User: How can a nanobody grip a surface where greasy helical side chains lie among charged and polar groups that are costly to take out of water? My target is an anti-sigma factor antagonist.

Target sequence: MTRRSPPIQPDRGPGAFTARPRPWARGTVLTLSGELDFDAAGGLRAAVDAALTGPGVVVVLDCAGLEFCDSSGLNAILRAQARAAADGSRIELARPRPLVLRMLELTGATDAFPIREAVPG

Starting nanobody: QWQLVESGGGLVQAGGSLRLSCTASGFPLSKFMTGWYRQTAGNEREWVAFIISDILSIYADSVEGRFTISRDNAKNTVYLQMNSLKPEDTAVYYCAALKNSRRTNRWLVYWGQGTPVTVSS

Folding the sequences together gives this model.
């Protein structure tokens, strides 16, 4: 059975959100992919919480694969920043696509995060 | 067709209060991030306050604690309650509604016409 209106959306299609951790010298890089919306917010929170292993940790959200981010996604990122700051740590954003960067600029949220052009090594 | 209309601006003495309103027609504000900007003689429009989600609003440092943003979805209206006004709050205040479309991957930004606020010392 094939339906065409609207296009079939598989569970793991281009919009599925993932956050994959890898270590770096000062903490964790979370490689983000897909769409950060209401359904994805819990996954981001869990990944950040696992990466916040003590004071002084820098968690870098690598946004190059982040295809979409709405108000729920921005809320999740801002709350993660508040959580990190409370622990003496911080969130940085790397490689936000123009869409995400524009959202931050339009809402004044650019002051909340260090923004990097490159992902740390 | 799609419009934002501001009202409530005017002349007020320092220390006074004003309540700005912005009513949308042609689209539901509940589907947009909504907020206020202002523009002074310096010609740069600066953000003032935004409703990011139903549970999160953010404010510029210069107004935090004095201004409160709220939204009434049934009336399709966003408000800015401005207390303890200072001469530096003198500006034209603009309502804005922002939405990201998954399909176009672009921000749609709707502006009101502006409502002038003058705070005399």
């Amino acid at each position: 059975m094939t339906r065409r209106s609207p296009p079939i959306q598989p569970d793991r299609g281009p919009g599925a959100f993932t956050a994959r951790p890898r270590p770096w010298a000062r903490g964790t890089v979370l490689t983000l992919s897909g769409e950060l919306d209401f359904d994805a917010a819990g996954g981001l929170r869990a990944a950040v919480d696992a990466a916040l292993t003590g004071p002084g940790v820098v968690v870098v959200l690598d946004c190059a694969g982040l295809e979409f981010c709405d108000s729920s996604g921005l809320n999740a990122i801002l709350r993660a920043q508040a959580r990190a700051a409370a622990d003496g740590s911080r969130i940085e954003l790397a490689r936000p696509r123009p869409l995400v960067l524009r959202m931050l600029e339009l809402t004044g949220a650019t002051d909340a995060f260090p923004i990097r052009e490159a992902v740390p090594g | 067709q799609w419009q934002l209309v501001e009202s409530g601006g005017g002349l007020v003495q320092a220390g006074g209060s004003l309540r700005l309103s912005c009513t949308a027609s042609g689209f539901p504000l509940s589907k947009f991030m909504t907020g206020w900007y202002r523009q002074t003689a310096g010609n740069e429009r600066e953000w003032v306050a935004f409703i990011i989600s139903d549970i999160l609003s953010i404010y510029a440092d210069s107004v935090e604690g004095r201004f409160t943003i709220s939204r009434d979805n049934a009336k399709n209206t966003v408000y800015l309650q401005m207390n303890s006004l200072k001469p530096e709050d003198t500006a034209v205040y603009y309502c804005a509604a922002l939405k990201n479309s998954r399909r176009t991957n672009r921000w749609l930004v709707y502006w009101g016409q502006g409502t002038p606020v003058t705070v005399s010392s």

Expert: It has to cover the nonpolar surface while giving buried polar groups a partner. Every structure and outcome here reflects a computer prediction, and none is a laboratory measurement. Numbering runs sequentially along each chain, without an antibody scheme. Each variant is compared with the parent sequence, meaning the best design so far.

User: In CDR1, M33 rests against target S71, M103 and T107. What does M33Y do?

Expert: The variant is far less likely to bind, by the model, and no reliable arrangement of the complex emerges. A rigid ring probably cannot fit where flexible methionine does.

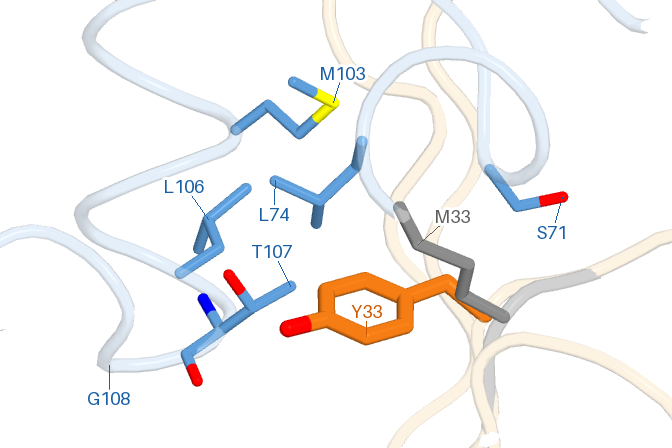
M33Y is overlaid on the parent's pose near target S71, M103 and T107, with the old side chain gray, the new one orange and target residues blue. These views use one predicted model apiece and draw its polar contacts as dashes; the discussion ignores those that don't recur across predictions.

User: And F50Y+N100L? Binder F50 touches target T107, while N100 meets target F68 and L99 and hydrogen-bonds to the C69 backbone.

Expert: This is a poorer predicted binder, with uncertain placement. Leucine's side chain cannot hydrogen-bond, and tyrosine may bury a hydroxyl, so either could be responsible.

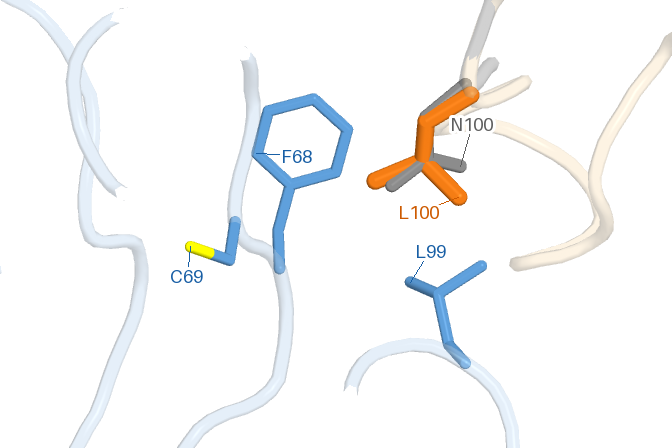
N100L is overlaid on the parent's pose near target F68, C69 and L99.

User: In CDR3, N105 only grazes target E67 and L99. What about N105R?

Expert: It makes a better predicted binder and becomes the parent sequence. Arginine forms a salt bridge with target E35, hydrogen-bonds to the E67 backbone and lies against F68. Its reach and positive charge seem to suit these acidic loops.

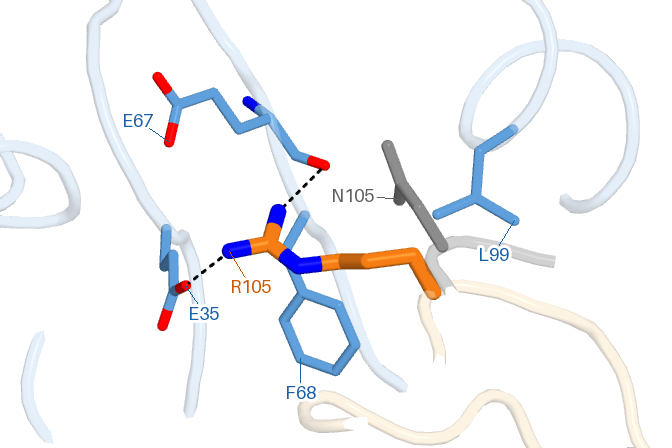
N105R appears with target E35, E67 and F68.

User: In CDR2, S53 hydrogen-bonds to target N75. How does S53Y fare?

Expert: By the model, binding is less likely. Tyrosine touches target F38, S71, S72 and N75 but loses the hydrogen bond, which the wider contact apparently fails to repay.

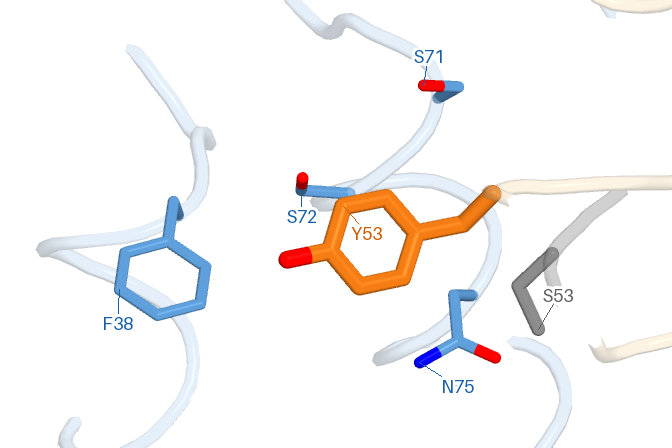
S53Y is shown among target F38, S71, S72 and N75.

User: What of F50R+R105H? It replaces the ring on target T107 and the arginine paired with target E35.

Expert: The result is a much poorer predicted binder without a dependable pose. Burying a charge at 50 or giving up the salt bridge at 105 could each explain it.

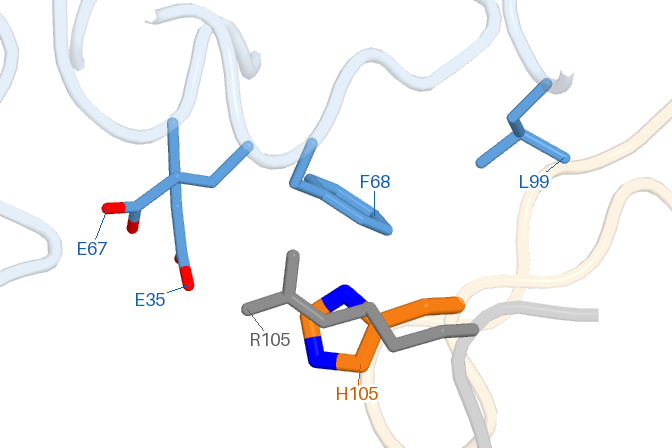
R105H is drawn beside target E35, E67 and F68.

User: Binder I52 nestles against target L74, N75, L78 and T107. What happens with I52H?

Expert: The model finds it less likely to bind. Histidine keeps the other contacts but leaves target N75, as does neighboring binder S53. A polar ring probably fits this leucine-lined patch less well.

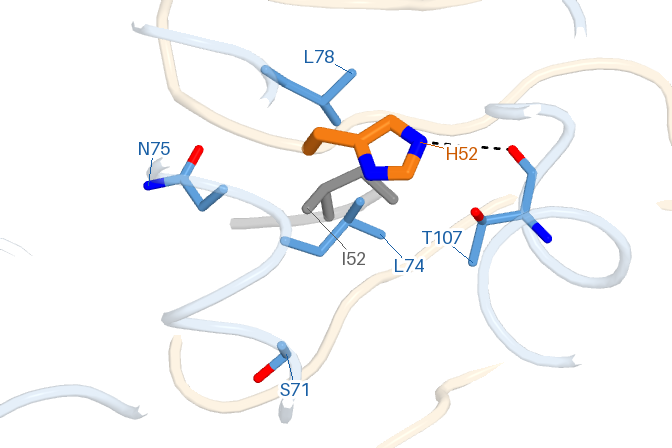
I52H appears with target L74, N75, L78 and T107.

User: And S53T+I55D? Binder S53 bonds to target N75, and I55 just brushes target R79.

Expert: This variant is far more likely to bind, by the model, and both mutations carry forward. T53 keeps the hydrogen bond and adds contact with target S71. D55 hydrogen-bonds to target N75 and engages R79 through a salt bridge and a backbone hydrogen bond. Charge pairing plausibly helps, though the two contributions cannot be separated.

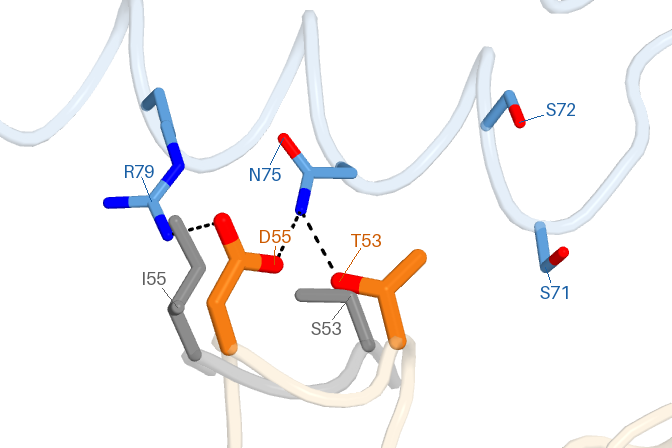
S53T+I55D is shown with target S71, N75 and R79.

User: What if binder M33, on target S71, M103 and T107, takes the mutation M33F?

Expert: That gives a much poorer predicted binder. The ring adds target D70 and L74 to those contacts, but binder W47 loses its hydrogen bond to target D111. The bulk may shift the interface.

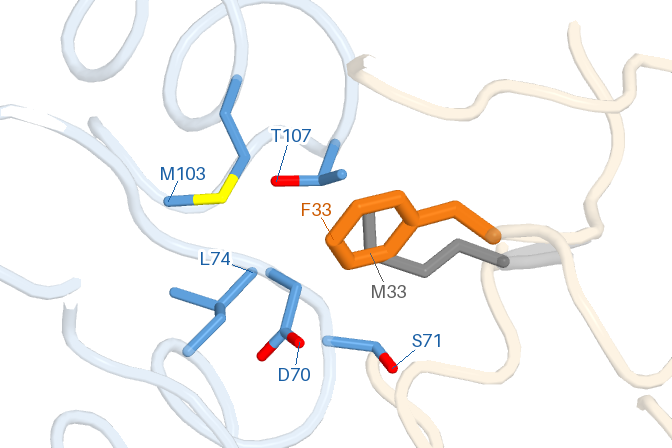
M33F is drawn among target D70, S71, L74, M103 and T107.

User: How about L56I+R102H? Binder L56 touches target N75 and L78, and binder R102 forms salt bridges with target E35 and D37.

Expert: Binding becomes far less likely in the model. I56 keeps the same partners, while H102 touches target E35 and F68 without either salt bridge. Lost charge is the likelier cause, but isoleucine may contribute.

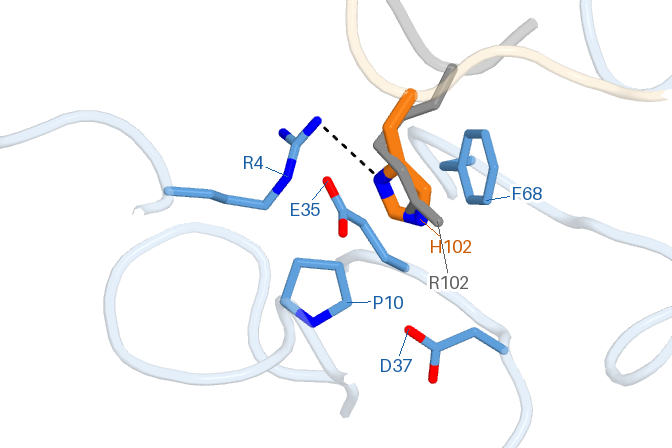
Binder R102H appears beside target E35, D37 and F68.

User: And F50L+W107R? Binder F50 meets target T107. Binder W107 covers target L99, R102, M103 and L106 and bonds to the L99 backbone.

Expert: It is a far poorer predicted binder, and the model cannot place it reliably. The new arginine may be repelled by target R102, though losing the ring at 50 could also matter.

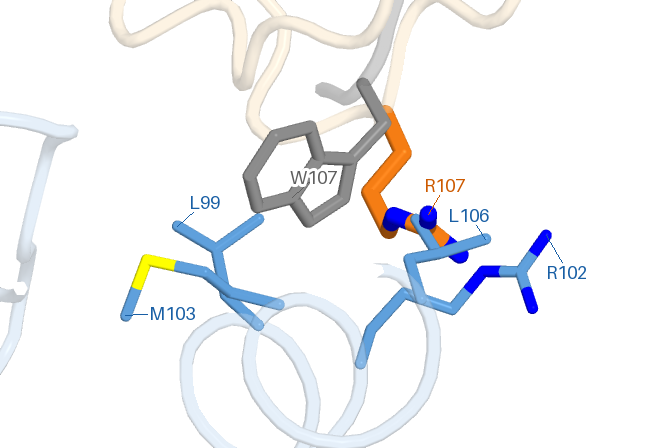
W107R is overlaid on the parent's pose near target L99, R102, M103 and L106.

User: Binder T53 touches target S71 and bonds to N75. What does T53N do?

Expert: The model makes it much less likely to bind. Asparagine still bonds to target N75 but loses S71, suggesting that threonine's compact, branched shape matters alongside the hydrogen bond.

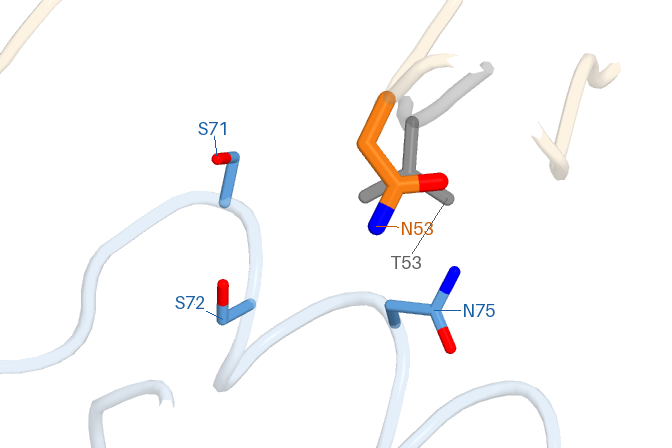
T53N is shown with target S71, S72 and N75.

User: What about M33A, shortening the side chain against target S71, M103 and T107?

Expert: A much poorer predicted binder results. Alanine scarcely reaches target S71 and probably leaves a cavity. Together with the aromatic variants, this points to a space that needs filling but tolerates little bulk.

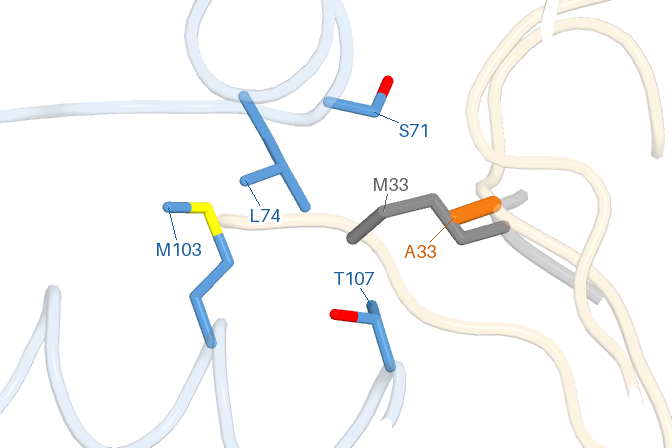
M33A is drawn near target S71, M103 and T107.

User: Binder L56 lies on target N75 and L78. How does L56D fare?

Expert: It is far less likely to bind, by the model. D56 bonds to target N75 and pairs with R79, but leaves L78, and binder D55 loses its hydrogen bonds. The adjacent aspartates may compete for the same partners.

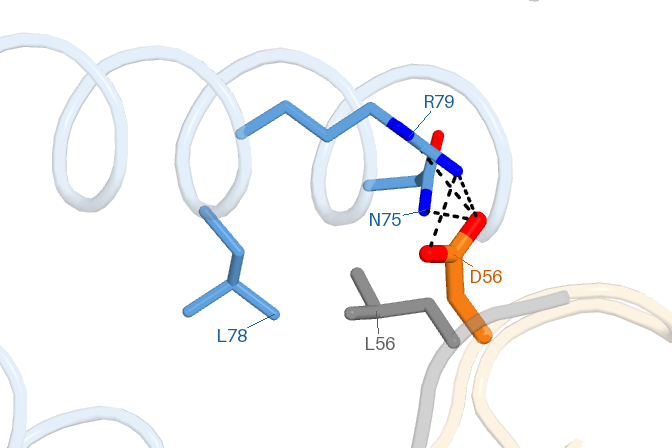
L56D appears with target N75, L78 and R79.

User: Binder I58 lightly touches target L78, T107 and A109. And I58F?

Expert: This variant is a far poorer predicted binder. Phenylalanine settles on target A109 and A112, while binder W47 loses its bond to target D111. These contacts do not clearly explain so large a drop.

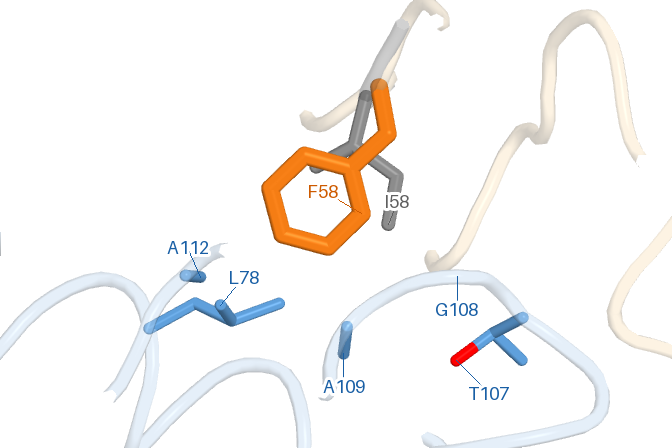
I58F is shown near target L78, T107, A109 and A112.

User: What of D55K+L56I? Binder D55 engages target N75 and R79, and L56 touches target N75 and L78.

Expert: By the model, binding is much less likely. I56 retains its contacts, but lysine loses aspartate's bonds and only skims target R79. Like charges probably repel, although the effect of L56I is not isolated.

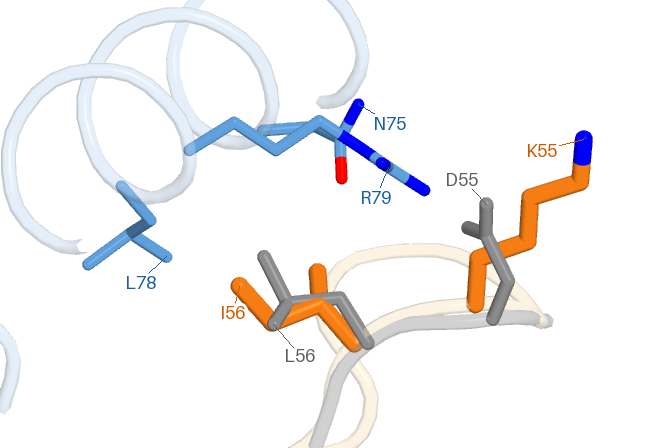
D55K+L56I is drawn with target N75, L78 and R79.

User: And W107L, replacing the tryptophan spread over target L99, R102, M103 and L106?

Expert: It is a better predicted binder and becomes the parent sequence. Leucine touches only target R102 and M103, giving up the backbone hydrogen bond. However, binder L98, N100 and V109 gain contacts with target T107, L99 and L106, respectively. The smaller side chain may let CDR3 sit closer.

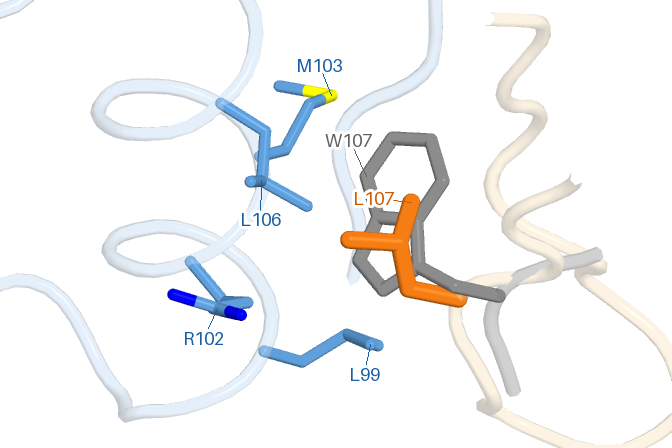
W107L appears with target L99, R102, M103 and L106.

User: Binder K99 has no lasting contact with the target. What does K99Y do?

Expert: The model finds it about as likely to bind, so the parent stays. Tyrosine finds no steady partner either, which probably explains the indifference.

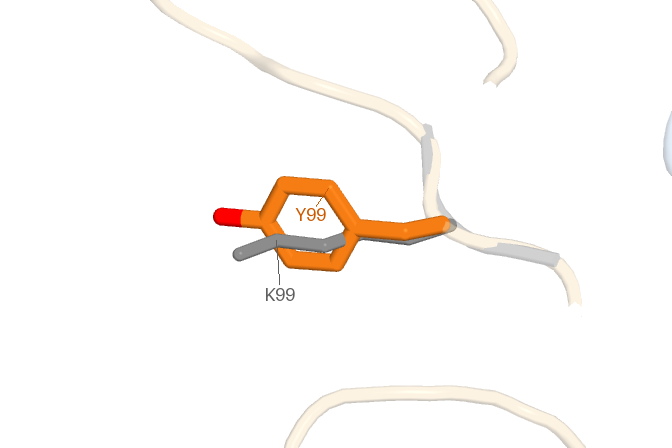
K99Y is shown with no target residue close enough to draw.

User: How about S101M+R106M? Binder S101 grazes target F68, and binder R106 grazes target L99.

Expert: Predicted binding is essentially unchanged, and neither mutation is kept. Both methionines remain at the fringe. Binder R105 gains a salt bridge with target E67, without evident benefit.

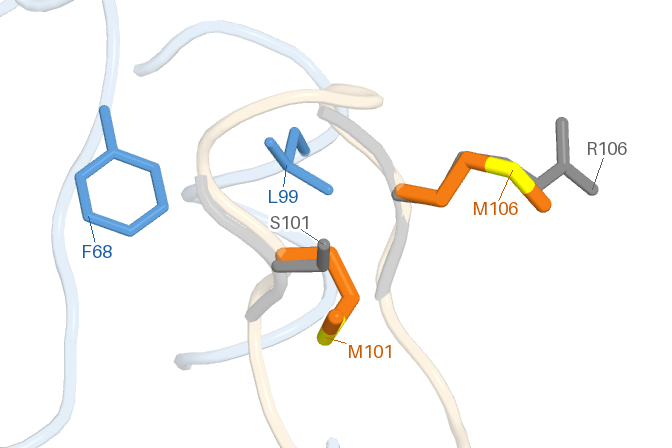
S101M+R106M is drawn beside target F68 and L99.

User: Which design ranks highest overall?

Expert: The one carrying S53T+I55D+N105R+W107L is a far better predicted binder than the start, with a confidently modelled interface.

Its sequence is: QWQLVESGGGLVQAGGSLRLSCTASGFPLSKFMTGWYRQTAGNEREWVAFIITDDLSIYADSVEGRFTISRDNAKNTVYLQMNSLKPEDTAVYYCAALKNSRRTRRLLVYWGQGTPVTVSS

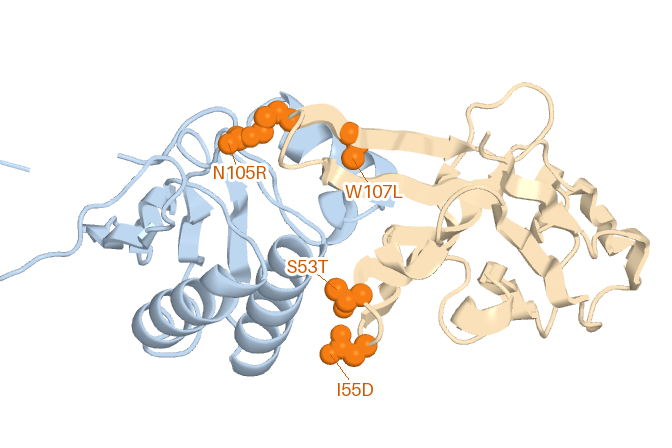
The whole final complex shows the target in pale blue and the binder in pale orange, with side chains that differ from the start as orange spheres.

User: What does this target want from a binder?

Expert: The predictions favor a closely fitted nonpolar center. Flexible binder M33 lies against target M103 and T107, aliphatic I52 and L56 against target L78, and leucine at 107 against target M103. Binder Y37, F50, L98 and V109 surround target L106, though none is varied alone.

Around that center, they favor matched polar partners: a compact threonine at 53 for target N75, aspartate at 55 for target R79, and arginines at 102 and 105 for the acidic patch of target E35 and D37. Binder N100 and W47 add hydrogen bonds to the target's C69 backbone and D111.

They disfavor rings at binder 33, 52, 53 and 58, alanine at 33, asparagine at 53 and a second acid at 56. Variants that break the salt bridges also rank poorly, though each carries another mutation. A side chain that touches more of the target is not necessarily favored, so aim for matching shape and charge while preserving its neighbors' contacts.